Client: A tryptophan on a target loop lies against both helices of my minibinder. The target is a Tc1-like transposase DDE domain-containing protein, possibly just one domain of it.

Target sequence: MEDVLEVYSRPYDETRPVVCMDEKPVQLLAEAREGITSKKTGIRYQDNEYVRNGTCSIFLFTEPLAGWRYTEAKEQRTRIDWAGSIKWLIDEQYPTAEQVILVCDNLNTHNVASLYEAFPPDEALRLAKRLEIHHTPKHGSWLDIAEIELSALGNQCLAKRRISNVKELNEELAAWNTERNASQKGVNWQFTTDDARIKLKHLYPILNF

Starting binder: QMTEEELAEEEDELHEIYEQLKRISDAMEENGNDDSEAYDEVLEAQYDTTLAIIRTYQERNRVREAARQQ

How do the two fit together?

Consultant: The structures are computed, and every outcome reflects how a prediction model rates the interface, so nothing here is measured. That tryptophan is the target's Trp142, met by the binder's His15, Tyr18, Thr50 and Ile53. The binder's first helix also follows the target from Thr193 to Leu207. Its second helix runs from the target's Asn155, past Phe191 and Trp189, to Tyr8 and Ser9. Each trial is compared with the reference, meaning the best design so far.

Client: What does I54M do, in the second helix?

Consultant: Predicted binding is stronger. Ile54 rests against the target's Tyr8, and methionine keeps that contact while also reaching Leu65. A longer, flexible nonpolar chain probably spans the two better than a branched one. Met54 enters the reference.

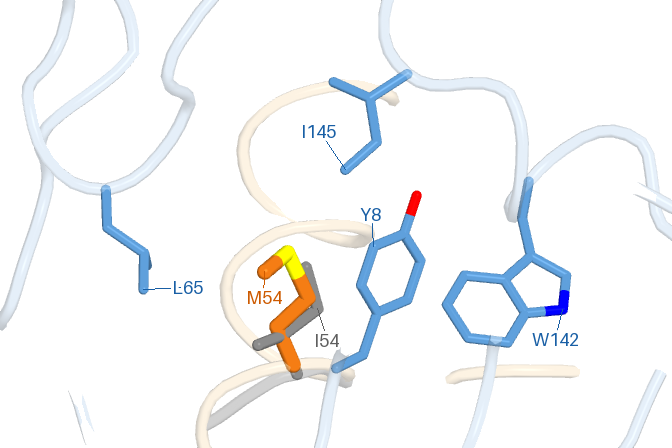
I54M beside the target's Tyr8 and Leu65, with the old side chain in gray, the new one in orange and target residues in blue. These views use one predicted model apiece and draw its polar contacts as dashes; the text follows the consensus of the predictions, so the two can differ.

Client: And A45L, earlier in that helix?

Consultant: Predicted binding is about the same. Ala45 touches only the target's Lys199, whereas leucine also meets Phe191 and Leu200. Elsewhere, the binder's Gln20 gains a hydrogen bond to the target's Tyr204. Leucine looks suited to these nonpolar neighbours, but the added contacts bring no clear gain, and the reference stays.

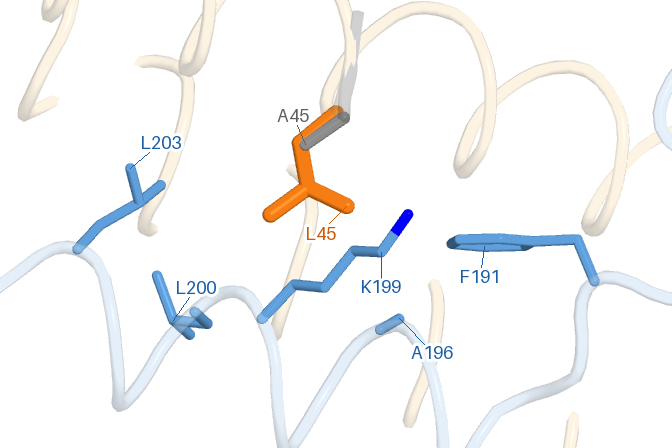
A45L among the target's Phe191, Lys199 and Leu200.

Client: What about Q20E+A45L+D48E+Y57L, across both helices?

Consultant: This makes predicted binding far stronger. Glu20 keeps glutamine's contact with the target's Leu200 and hydrogen-bonds to Tyr204, while Leu45 again adds Phe191 and Leu200. Glu48, one carbon longer than aspartate, stays against the target's Phe191 and forms a salt bridge with Lys199. Leu57 retains tyrosine's contacts with the target's Ser9 and Trp142 but gives up Leu5.

The binder's Glu44 and Tyr47 also gain hydrogen bonds, to the target's Gln156 and Arg69 respectively, while its Asp40 loses one to Asn155. A45L alone makes little difference, so the gain presumably needs some of the other changes, though none is isolated. All four are carried forward.

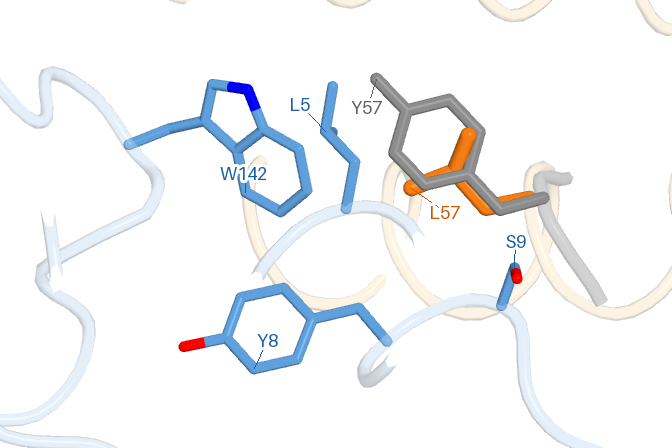
Y57L near the target's Leu5, Ser9 and Trp142.

Client: How does E41M+Q46Y+T49I+R55I fare, all in the second helix?

Consultant: It weakens predicted binding. Met41 adds the target's Ile206 to an existing Leu203 contact. Tyr46 settles against the target's Ile148, and Ile49 against its Phe191 and Ala196, all previously just grazed. However, Ile55 trades arginine's contacts with the target's Leu65 and Trp189 for Val187. That trade may outweigh the new packing, but the blame cannot be assigned among four changes. None is kept.

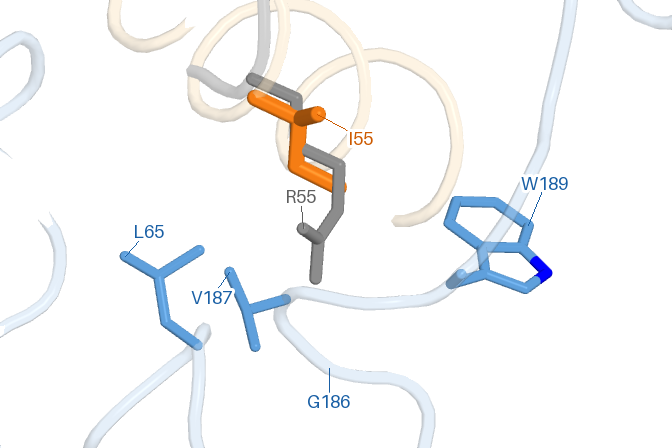
R55I with the target's Leu65, Val187 and Trp189.

Client: What happens with E13D, in the first helix?

Consultant: Predicted binding holds level. Like Glu13, the shorter aspartate lies against the target's Thr193 and forms a salt bridge with Arg197. The reference keeps glutamate.

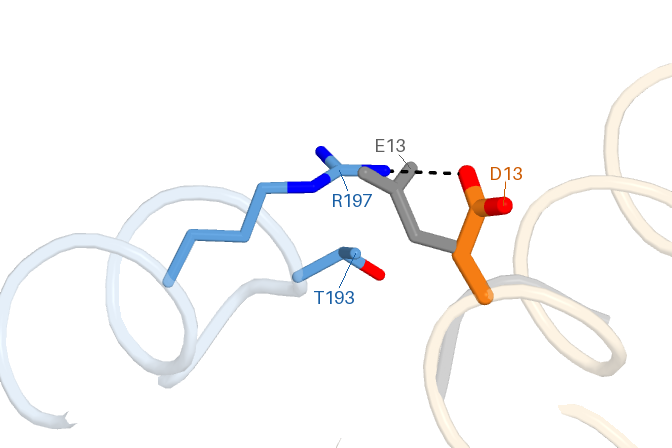
E13D beside the target's Thr193 and Arg197.

Client: And E13V, which removes the charge?

Consultant: Again there is no real shift in predicted binding. Valine keeps the contact with the target's Thr193 but loses the Arg197 salt bridge. That pairing apparently contributes little, perhaps because water competes for the charges. Glu13 stays.

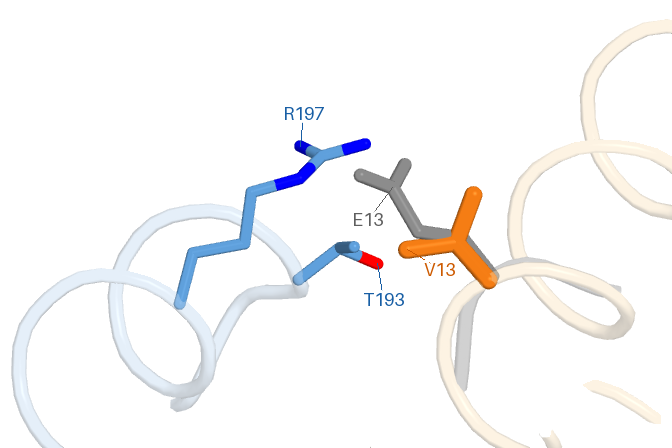
E13V with the target's Thr193 and Arg197.

Client: What does N61L do, late in the second helix?

Consultant: Predicted binding is weaker. Asn61 hydrogen-bonds to the backbone of the target's Ser9, whereas leucine only brushes Ser9 and Pro11. A small polar side chain seems a better partner for this stretch of backbone, and asparagine is retained.

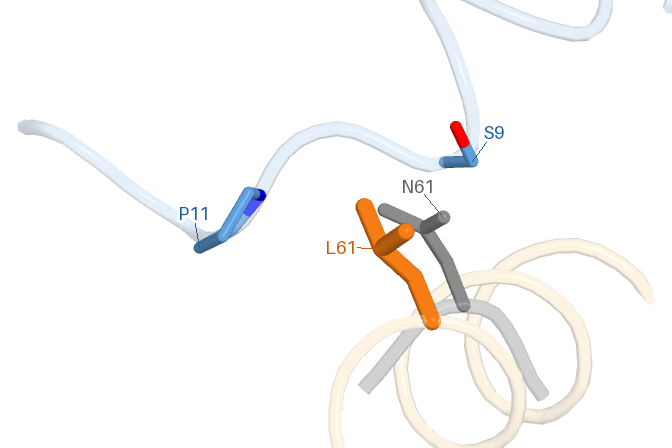
N61L near the target's Ser9 and Pro11.

Client: How about Y47F, in the middle of that helix?

Consultant: It leaves predicted binding much as it is. Tyr47 hydrogen-bonds to the target's Arg69 and Glu149 and nestles among Ile145, Ile148, Glu149 and Gly186. Without the hydroxyl, phenylalanine loses both bonds and rests on the target's Glu149 and Gln184, so those bonds appear dispensable. The binder's Asn61 also loses its hydrogen bond here, which suggests that this bond alone doesn't explain N61L. The reference is unchanged.

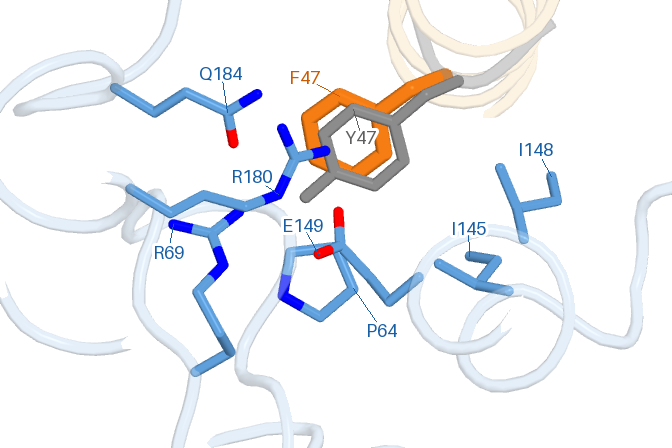
Y47F among the target's Arg69, Ile148, Glu149 and Gln184.

Client: What comes of E10L+D35T+Y47H+L51F, spanning both helices and the connecting loop?

Consultant: The result is weaker predicted binding. Leu10 loses glutamate's hydrogen bond to the target's Thr193, and Thr35 firms up a faint contact with its Ala159. His47 still bonds to the target's Glu149 but no longer to Arg69. Phe51 keeps the target's Gly186 and adds Val187, while leaving Pro64 and Leu65, which leucine touches. The rigid ring may fit poorly there, but this trial doesn't separate it from the rest. The set is dropped.

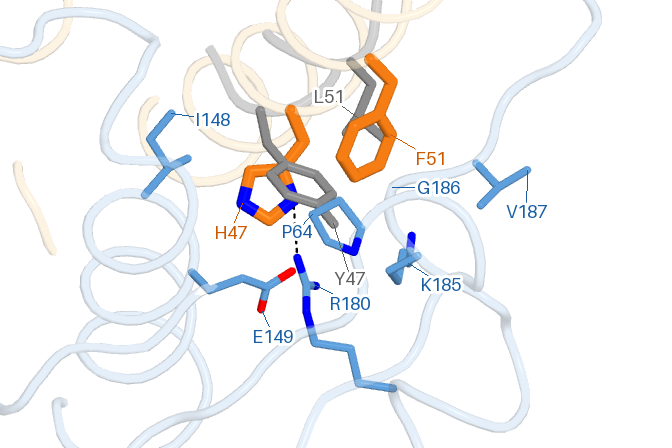
Y47H+L51F with the target's Pro64, Glu149, Gly186 and Val187.

Client: And L14V+D35E+Y39D+L45H, also spread over the helices and loop?

Consultant: Predicted binding is far weaker. In the reference, Leu14 meets the target's Thr193, Tyr39 its Asn155, and Leu45 its Phe191, Lys199 and Leu200, while Asp35 hardly engages. The variant cannot be placed reliably on the target, so there are no new contacts to interpret. Putting polar groups at packing positions 39 and 45 could be costly, but that is conjecture. Nothing carries forward.

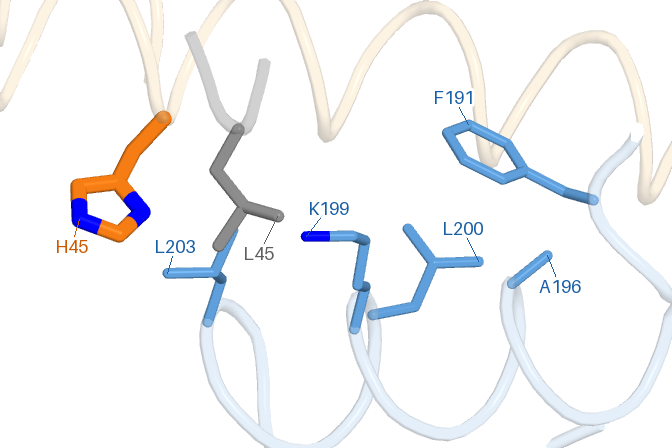
L45H with the target's Phe191, Lys199 and Leu200.

Client: What about E48M, in the second helix?

Consultant: Predicted binding hardly moves. Methionine gives up Glu48's salt bridge with the target's Lys199, keeps Phe191 and adds Asn188. Either the new contacts compensate or the charge matters little, which is a reason not to credit the earlier large gain to that bridge alone. Glu48 remains.

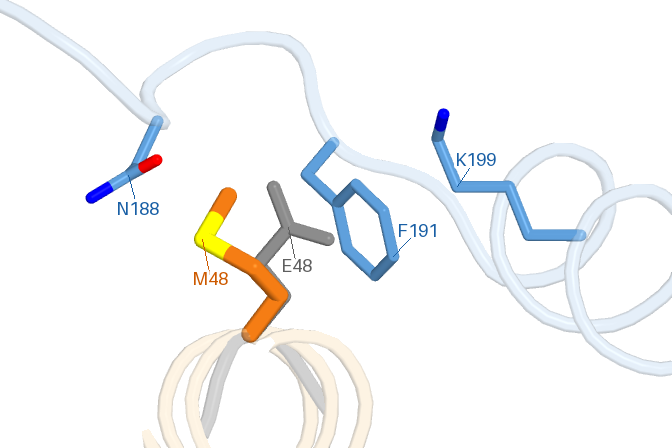
E48M beside the target's Asn188, Phe191 and Lys199.

Client: How does L14Q+D35E+L51M+R55F turn out?

Consultant: It comes out with weaker predicted binding. Gln14 adds a hydrogen bond to leucine's contact with the target's Thr193, and Glu35 settles on its Ala159. Met51 keeps the target's Pro64 but exchanges Leu65 and Gly186 for Trp189. Phe55 preserves arginine's contacts with the target's Leu65 and Trp189 and adds Val187. Some contacts vanish elsewhere, including the bond from the binder's Glu19 to the target's Ser141, but no clear cause emerges. The reference stands.

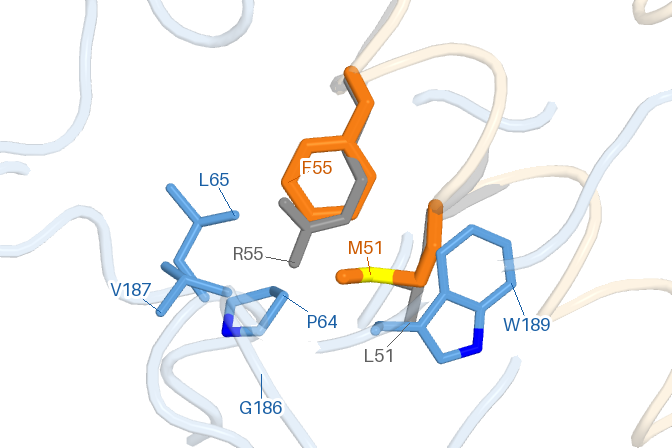
L51M+R55F among the target's Pro64, Leu65, Val187 and Trp189.

Client: What does E44I do, in the second helix?

Consultant: Predicted binding weakens. Glu44 hydrogen-bonds to the target's Gln156 and forms a salt bridge with Arg180, while isoleucine finds no lasting partner. This polar, positively charged patch probably favors an acid, so glutamate is kept.

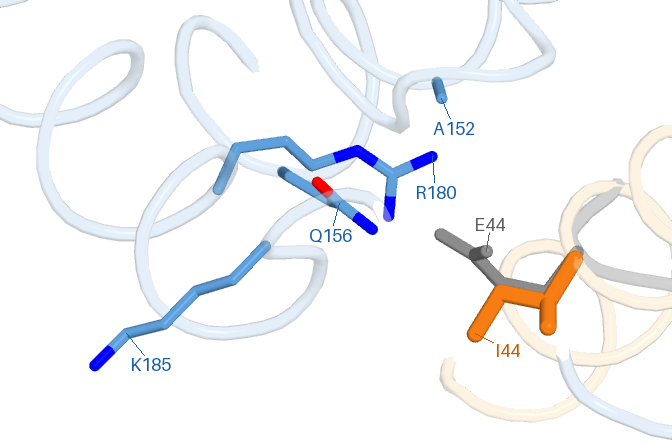
E44I near the target's Gln156, Arg180 and Lys185.

Client: And R55N by itself?

Consultant: That gives weaker predicted binding. Arg55 lies against the target's Leu65 and Trp189, but the short asparagine only skims Trp189. Arginine's long chain and flat end can both pack, so lost reach is a plausible cause. Arg55 stays.

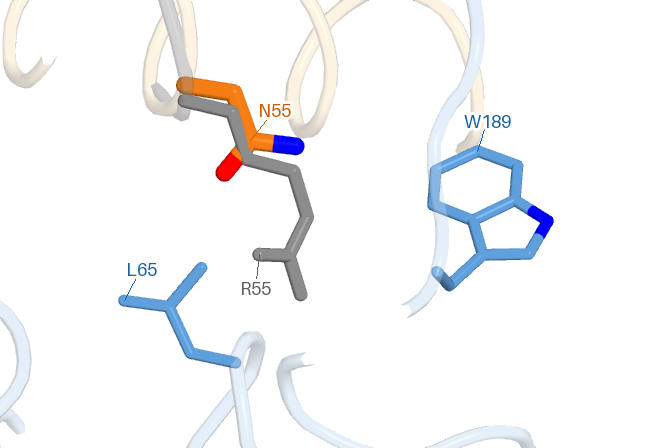
R55N beside the target's Leu65 and Trp189.

Client: What about D35S, in the loop?

Consultant: Predicted binding is essentially unchanged. Aspartate and serine both just graze the target's Asn155 and Ala159, with serine also near Lys160. The position seems peripheral, and the change is not adopted.

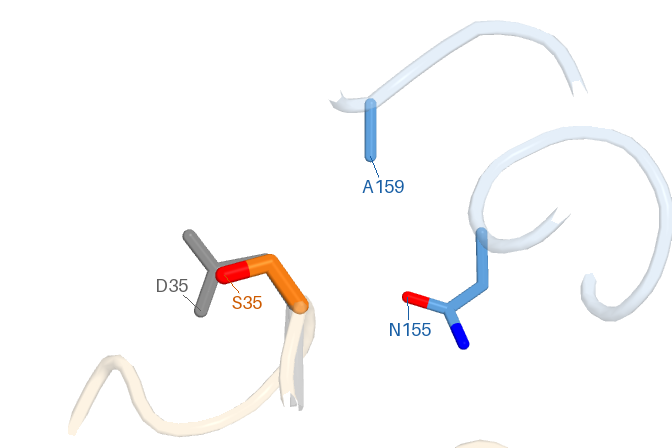
D35S near the target's Asn155 and Ala159.

Client: How does E10D do, early in the first helix?

Consultant: It makes little difference to predicted binding. The shorter acid loses Glu10's hydrogen bond to the target's Thr193 and scarcely reaches it. Losing that bond is therefore unlikely to explain the earlier setback involving E10L. The reference keeps Glu10.

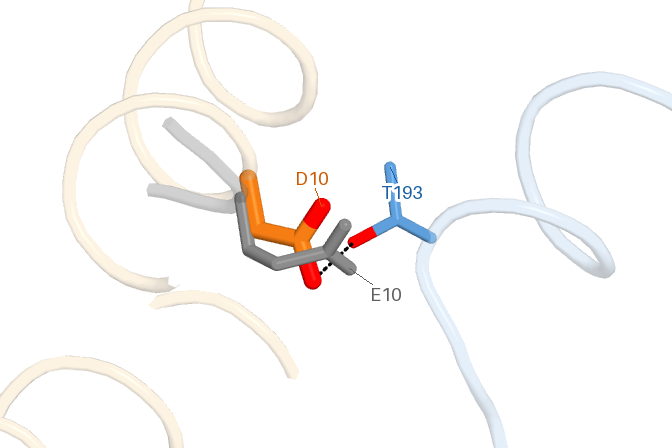
E10D beside the target's Thr193.

Client: And Y47L, which removes the ring?

Consultant: Predicted binding stays comparable. Leucine loses tyrosine's hydrogen bonds and sits only loosely by the target's Arg69, Ile145, Ile148 and Glu149. Gains elsewhere may compensate, including a bond from the binder's Arg55 to the backbone of the target's Phe191. Tyr47 remains, though it appears replaceable.

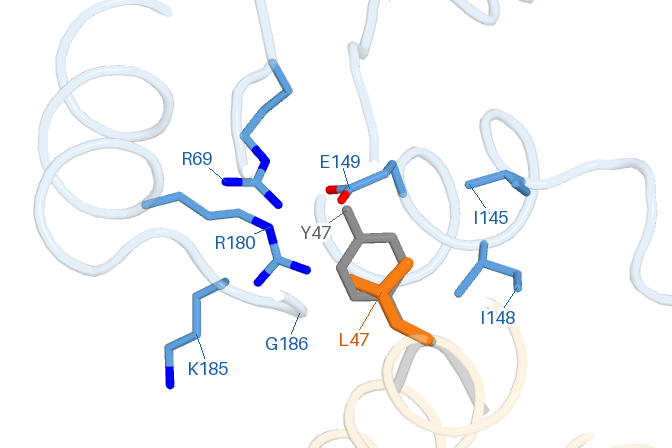
Y47L among the target's Arg69, Ile145, Ile148 and Glu149.

Client: What does T50A do, one helical turn along?

Consultant: Predicted binding is stronger. Thr50 touches the target's Trp142 and Ile148, and alanine keeps only Trp142. Meanwhile the binder's Tyr47 gains contact with the target's Lys185, and the binder's Leu51 with Ile145. Removing a branched, polar side chain may let the helix seat better on this nonpolar surface, and alanine also favors helix formation. Ala50 joins the reference.

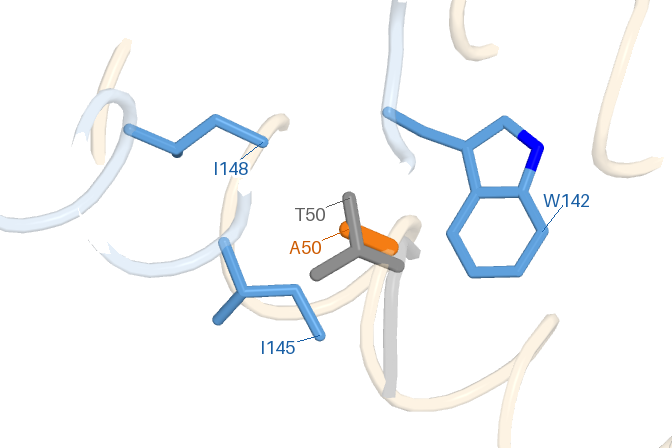
T50A with the target's Trp142, Ile145 and Ile148.

Client: Which design is best overall?

Consultant: The one carrying Q20E+A45L+D48E+T50A+I54M+Y57L. Its predicted binding is far stronger than the starting binder's, and its interface is modelled with confidence.

Final binder: QMTEEELAEEEDELHEIYEELKRISDAMEENGNDDSEAYDEVLELQYETALAIMRTLQERNRVREAARQQ

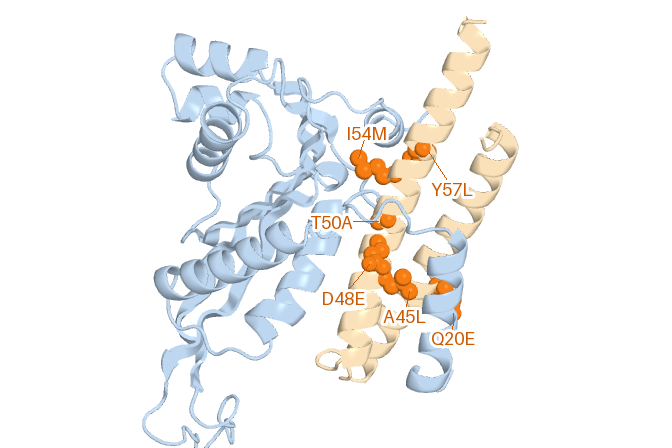
The whole final complex, with the target in pale blue, the binder in pale orange and side chains that differ from the start as orange spheres.

Client: So what does this target want from a binder?

Consultant: The clearest preferences lie along the binder's second helix. The predictions favor small alanine at 50 against the target's Trp142, and flexible methionine at 54 across its Tyr8 and Leu65. They also favor glutamate at 44 facing the target's Gln156 and Arg180, long arginine at 55 along its Trp189, and polar asparagine at 61 by its Ser9. The binder's Glu20, Leu45, Glu48 and Leu57 are supported as a group, although methionine does about as well at 48. Binder positions 10, 13, 35 and 47 tolerate the single changes tried, even where a hydrogen bond or salt bridge disappears.

The predictions argue against isoleucine at 44, leucine at 61 and a short side chain at 55. More tentatively, since the evidence comes from combined changes, they disfavor replacing the binder's Leu51 or putting polar groups in place of its Tyr39 and Leu45.